Client: How does a nanobody hold a greasy, exposed phenylalanine when charged glutamates lie along the same helix? That is the problem at this site on HypA, a hydrogenase maturation factor from Desulfovibrio.

The target is: MHEISLVQSLLCMAEEEIFRRNCARLLMARVEYGALSGVVPKALQFCFDAMIQGTPHEGARLELACLPLRLRCPFCGRVFGGQDQDALHLPCPGCGELFGHIVEQGKELILSRLEIL

The starting nanobody is: EVQLVESGGGLVQPGGSLRLSCAASGFIIRLYAMSWVRQAPGKGLEWIGVIFVFGNTNYNPSLKSLVTISRDNSKNTLYLQMNSLRAEDTATYYCARIGGNGVVRDLGALDIWGQGTTVTVSS

Consultant: It has to cover nonpolar surface without stranding polar groups. Every structure and binding verdict here is predicted from a modeled interface, not measured. Numbering runs sequentially along each chain, with no antibody scheme.

At the start, the binder's Trp47, Val50, Phe52, Asn58, Val104 and Arg105 surround target Phe19. CDR2 also hydrogen-bonds to target Glu15 and Glu16, while CDR3 reaches target Asn22 and Arg25.

Client: What does G55N do in CDR2?

Consultant: It is predicted to be neutral. Binder Gly55 only grazes target Glu15, and asparagine adds just fleeting contact with Gln8 and Cys12. The starting design remains the incumbent, the best so far, on which each new design is built.

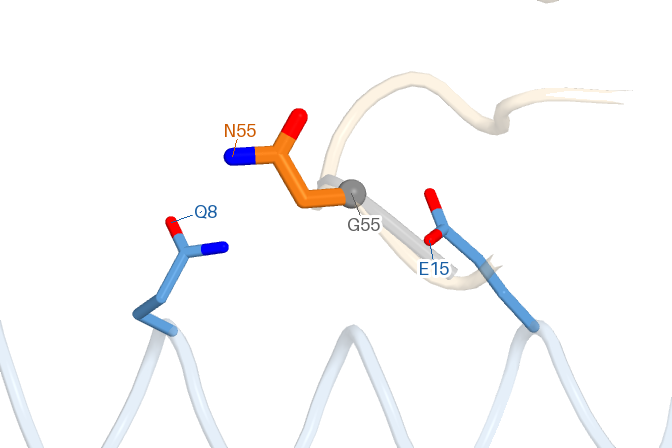
G55N near target Gln8 and Glu15, with the old residue gray, the new one orange and the target's residues blue. In every panel, a dashed line is a polar contact in that particular model; the text follows the consensus of the predictions, so the two can differ.

Client: And V50W?

Consultant: This design is less likely to bind, by the model. Binder Val50 rests against target Phe19, whereas the tryptophan version has no reliable bound arrangement. An indole may be too bulky for a spot already ringed by side chains, so valine stays.

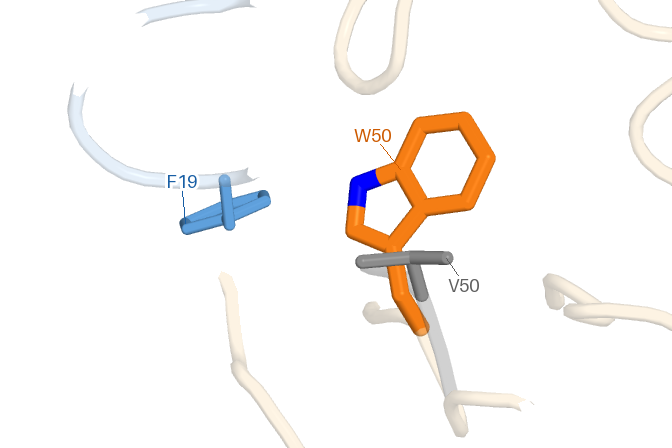
V50W beside target Phe19.

Client: How does V53P/V103Q/R105I fare?

Consultant: It is predicted to be strongly deleterious. In the incumbent, Val53 touches target Thr55 and hydrogen-bonds through its backbone to Glu15, while Val103 meets target Asn22 and Arg105 covers target Phe19. The mutant cannot be placed with confidence. Proline lacks a backbone NH to offer a glutamate, which could matter, but any of the mutations might be responsible.

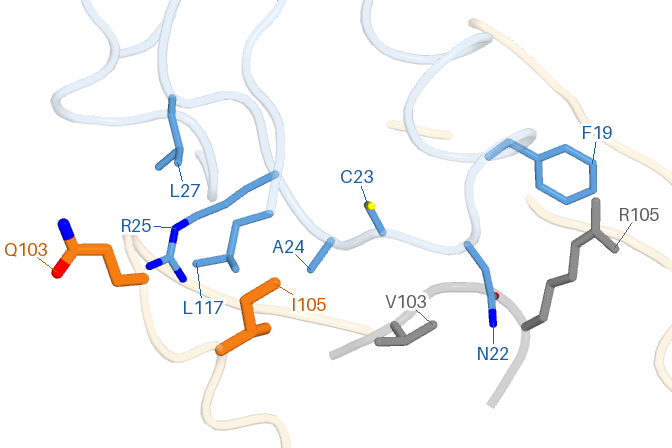
R105I and V103Q laid onto the earlier design's pose, near target Phe19, Asn22, Cys23 and Arg25.

Client: What about histidine at position 55, G55H?

Consultant: By the model, binding is about as likely as before. Like asparagine, histidine merely brushes target Gln8, Cys12 and Glu15. The position seems to have room for a side chain but little to offer either of these. Gly55 is kept.

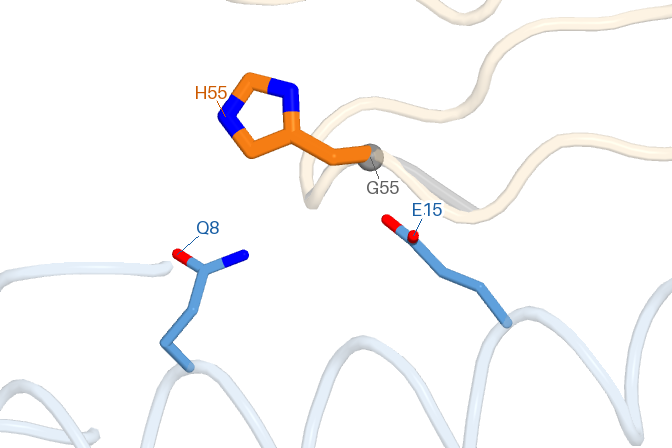
G55H near target Gln8 and Glu15.

Client: What comes of F52K/V104L?

Consultant: The pair makes binding far less likely, by the model. Binder Phe52 lies against target Glu15 and Phe19, and binder Val104 also meets Phe19; with both replaced, no dependable pose emerges. A charge beside the ring or a longer branch against it could disturb the packing, but the effects are not separated.

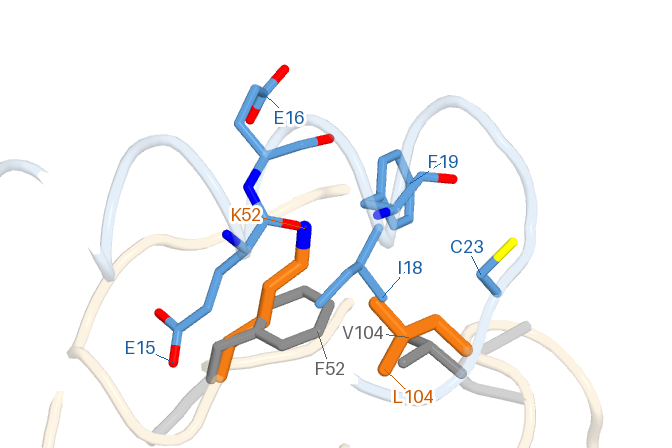
F52K/V104L laid onto the earlier design's pose, with target Glu15, Ile18 and Phe19.

Client: And F54L alone?

Consultant: It is predicted to be severely deleterious. Binder Phe54 nestles among target Leu11, Glu15, Met51 and His57, with its backbone hydrogen-bonding to Gln8 and Glu15. Leucine leaves the binder's placement uncertain. Being hydrophobic is apparently not enough here, and leucine's shorter, forked shape may fit poorly.

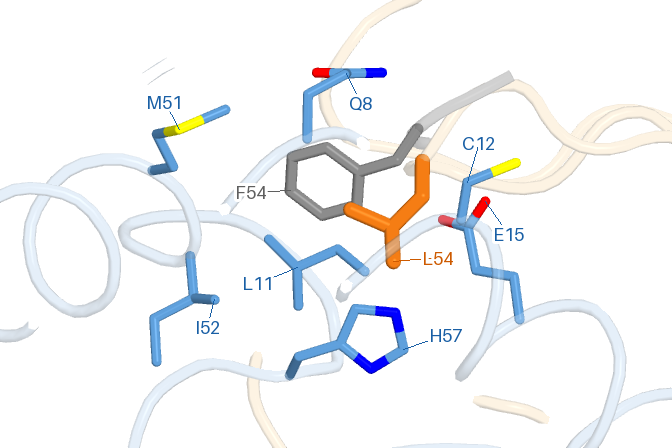
F54L laid onto the earlier design's pose, among target Leu11, Glu15, Met51 and His57.

Client: What about F54M/N56S/V103R?

Consultant: This design is more likely to bind, by the model, and becomes the incumbent. Met54 lies along target Gln8, Leu11 and Glu15, keeping the backbone bond to Glu15. Ser56 gives up asparagine's hydrogen bond to target Glu16, and Arg103 touches target Asn22 as valine does.

Meanwhile, the unchanged binder Val104 gains contact with target Ile18 and backbone hydrogen bonds to Asn22 and Cys23. Flexible methionine may adapt where leucine cannot, and CDR3 may sit more closely, but the credit belongs to the set.

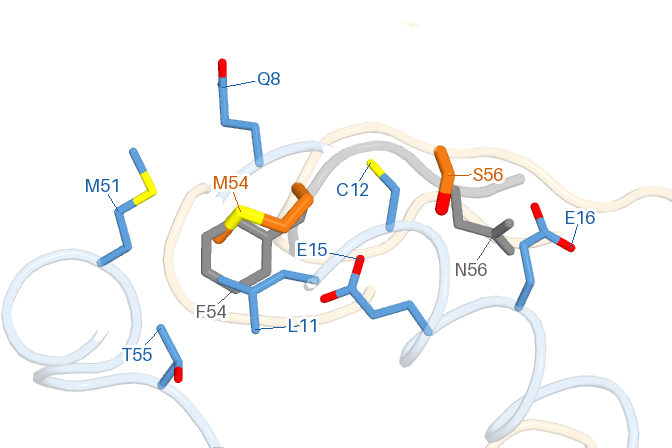
F54M and N56S with target Gln8, Leu11, Glu15 and Glu16.

Client: How does N58S compare with that incumbent?

Consultant: The prediction is neutral, so Asn58 stays. Serine retains contact with target Phe19 but drops the hydrogen bond to Glu16. That bond seems to be worth little, perhaps because water can replace it.

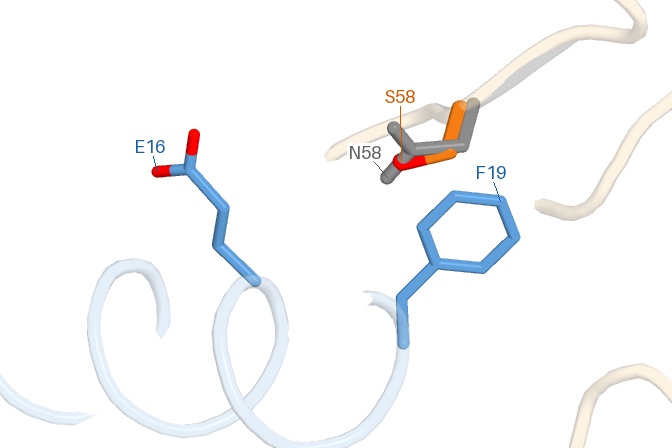
N58S beside target Glu16 and Phe19.

Client: And F52V/V53L?

Consultant: Together they are predicted to be strongly deleterious. Binder Phe52 and Val53 span target Glu15, Phe19 and Thr55, and the mutant has no trustworthy pose. Shrinking one residue while enlarging its neighbor may unseat CDR2, although both remain nonpolar.

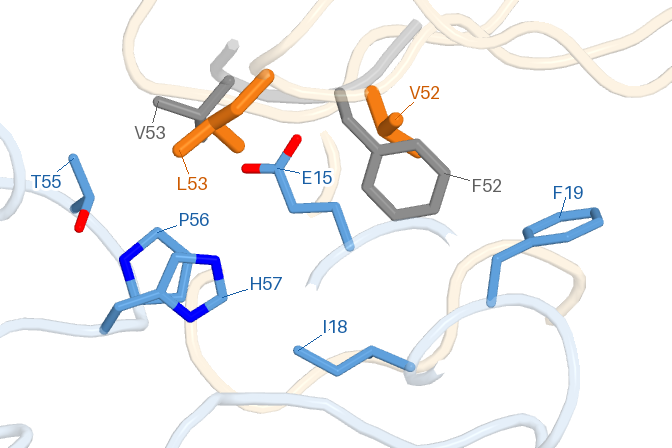
F52V/V53L near target Glu15, Phe19 and Thr55.

Client: What does R105G do in CDR3?

Consultant: It leaves the nanobody far less likely to bind, by the model. In this incumbent, Arg105 lies against target Phe19 and Asn22, hydrogen-bonds to the backbone of Phe19 and Arg20, and bonds to Asn22 through its own backbone. The glycine design finds no convincing placement. Arginine plausibly does double duty, covering the ring while donating hydrogen bonds to carbonyls near the helix end. Glycine may also loosen the loop.

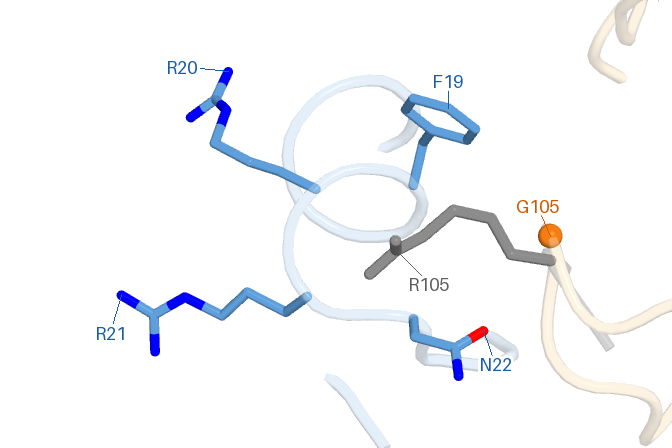
R105G with target Phe19, Arg20, Arg21 and Asn22.

Client: What about L31F in CDR1?

Consultant: It is predicted to be neutral and is not carried forward. Either side chain leans on target Gly54, so the larger ring finds no new partner. A hydrogen bond appears between binder Ser56 and target Glu15, without evident benefit.

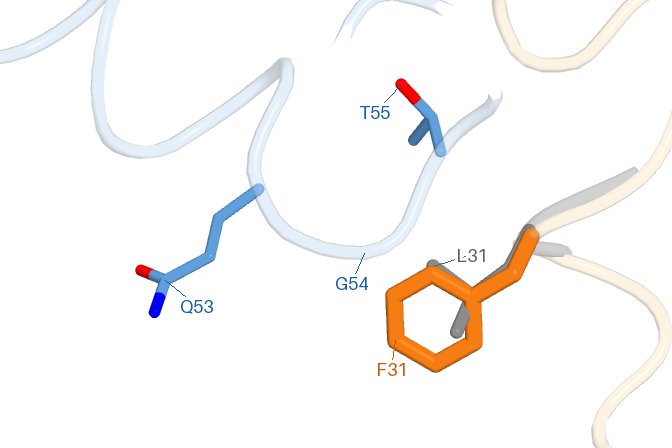
L31F beside target Gln53, Gly54 and Thr55.

Client: And N101S/R105L?

Consultant: Binding becomes much less likely, by the model. The mutations replace Asn101, which hydrogen-bonds to target Arg25, and the arginine that engages target Phe19, Arg20 and Asn22. The resulting pose is unreliable. Leucine's side chain cannot donate hydrogen bonds, which fits the result for R105G, though Ser101 may contribute.

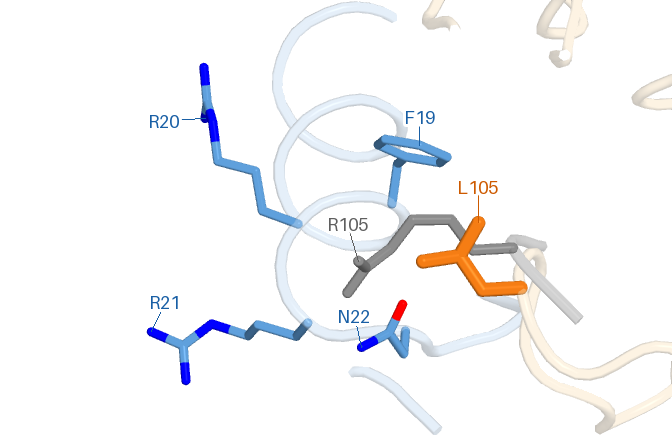
R105L with target Phe19, Arg20, Arg21 and Asn22.

Client: How about G102D/R103K?

Consultant: That combination is predicted to be highly deleterious. Binder Gly102 skims target Cys23 and Ala24, and Arg103 rests on target Asn22. These modest contacts do not explain the size of the loss, and the mutant offers no firm pose to inspect. Glycine might permit a turn that aspartate resists, but lysine cannot be cleared of blame.

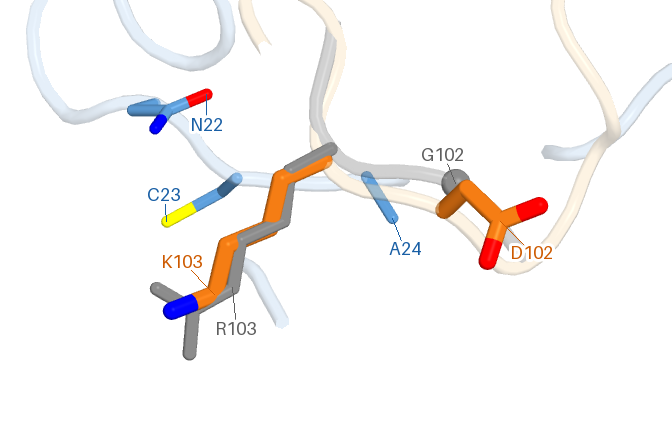
G102D/R103K near target Asn22, Cys23 and Ala24.

Client: What happens with A33H/F52L?

Consultant: The pair is predicted to be beneficial and joins the incumbent. Binder Ala33 has no steady target contact, whereas His33 hydrogen-bonds to the backbone of target Ala24. Leu52 still touches target Glu15 but lacks phenylalanine's contact with Phe19, and binder Asn58 loses its bond to target Glu16. The new CDR1 bond may outweigh those losses, though neither mutation is seen alone. Position 52 evidently need not be aromatic in this setting.

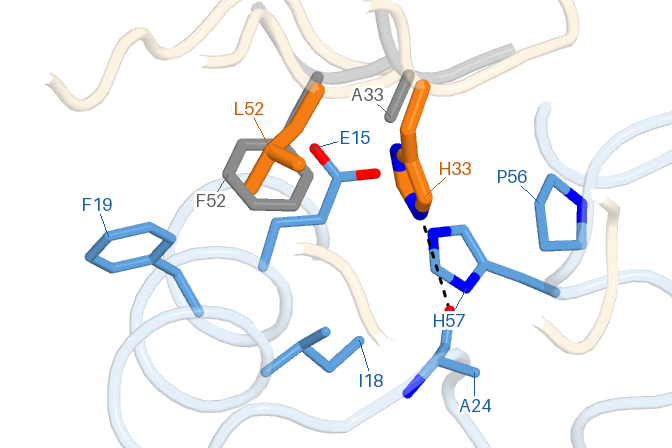
A33H/F52L with target Glu15, Phe19 and Ala24.

Client: And V104S?

Consultant: By the model, this design is far less likely to bind. Serine preserves valine's contact with target Phe19 and its backbone pairing with Cys23, but loses the packing against Ile18 and the backbone bond to Asn22. Binder His33 also lets go of target Ala24. Valine's nonpolar branch probably helps hold the surrounding hydrogen bonds in register.

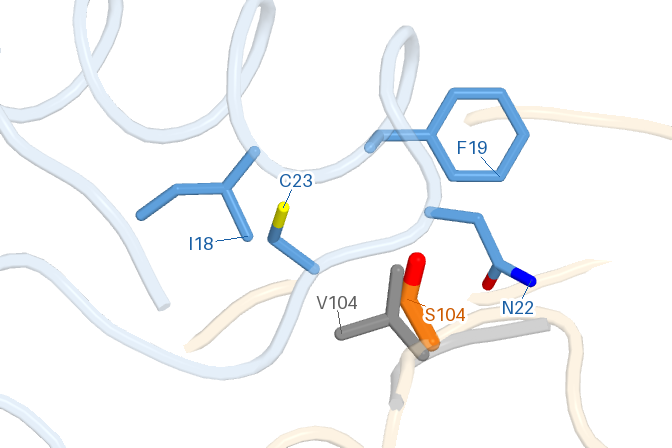
V104S among target Ile18, Phe19, Asn22 and Cys23.

Client: What does G100I do?

Consultant: It is predicted to be deleterious. Binder Gly100 scarcely reaches target Ala24 and Pro56, while isoleucine settles against Pro56. That added contact does not account for the decline; a branched residue may strain the loop. Glycine stays.

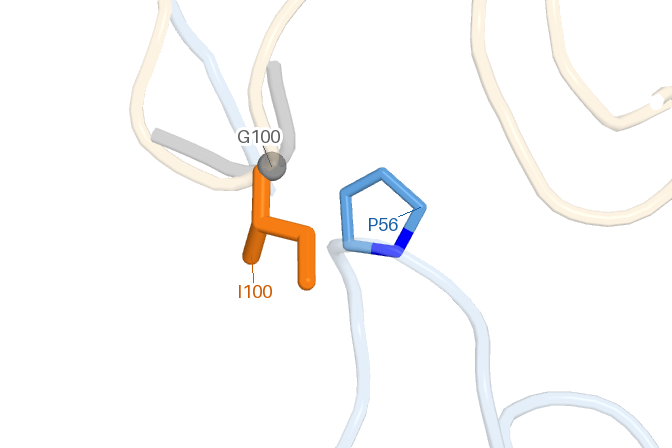
G100I beside target Pro56.

Client: How does N58Y fare?

Consultant: It makes binding more likely, by the model, giving a new incumbent. Both asparagine and tyrosine touch target Phe19, and by now there is no Glu16 bond to sacrifice. Since the partner is unchanged, the reason is an inference: an aromatic ring may cover Phe19 better than a small polar side chain can.

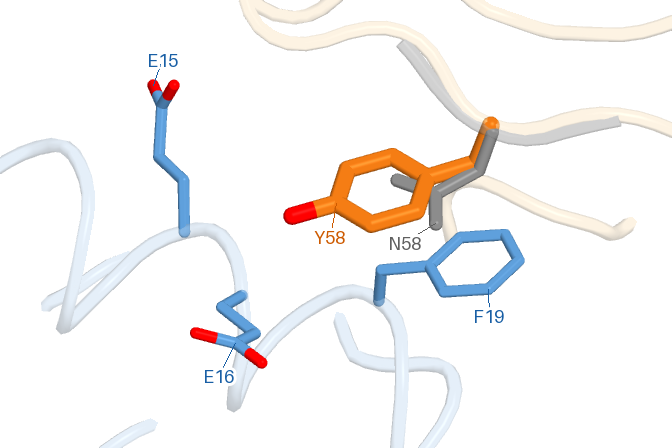
N58Y with target Glu15, Glu16 and Phe19.

Client: And N101Q?

Consultant: The mutation is predicted to be neutral, so Asn101 remains. The longer amide loses the hydrogen bond to target Arg25 and only grazes Ala24 and Arg25. That bond looks dispensable here, which points tentatively to position 105 as the trouble in N101S/R105L.

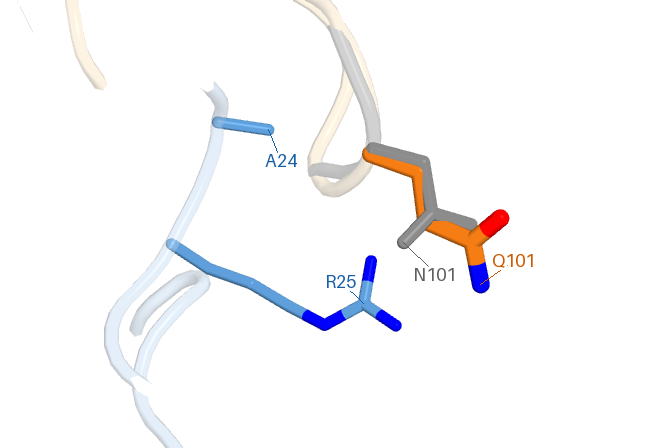
N101Q near target Ala24 and Arg25.

Client: Which design comes out best overall?

Consultant: The one carrying A33H/F52L/F54M/N56S/N58Y/V103R. By the model it is far more likely to bind than the start, and its interface is predicted with confidence.

Its sequence is: EVQLVESGGGLVQPGGSLRLSCAASGFIIRLYHMSWVRQAPGKGLEWIGVILVMGSTYYNPSLKSLVTISRDNSKNTLYLQMNSLRAEDTATYYCARIGGNGRVRDLGALDIWGQGTTVTVSS

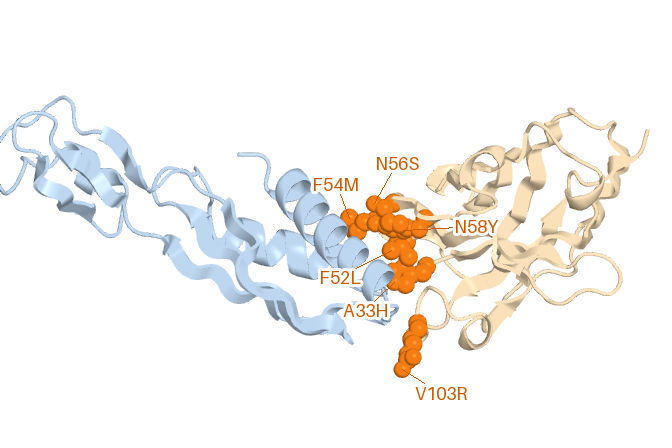
The whole final complex, with the target pale blue, the binder pale orange and side chains that differ from the start as orange spheres.

Client: So what does this target want from a binder?

Consultant: The predictions favor a largely nonpolar collar around target Phe19, formed by binder Trp47, Val50, Tyr58, Val104 and the stem of Arg105. Single mutations support a compact side chain at 50, an aromatic at 58, a small hydrophobic branch at 104 and arginine at 105.

Around that collar, they favor hydrogen bonds involving backbone atoms: binder Arg105 to target Phe19 and Arg20, Val104 to target Asn22 and Cys23, His33 to target Ala24, and Met54 to target Glu15. Position 54 accommodates phenylalanine or methionine against target Leu11. His33, Leu52, Met54, Ser56 and Arg103 are supported only in combination.

They disfavor tryptophan at 50, leucine at 54, isoleucine for Gly100, serine at 104 and the loss of Arg105. The substitutions at 31 and 55 make little predicted difference, as does giving up the hydrogen bond from 58 to target Glu16 or from 101 to target Arg25.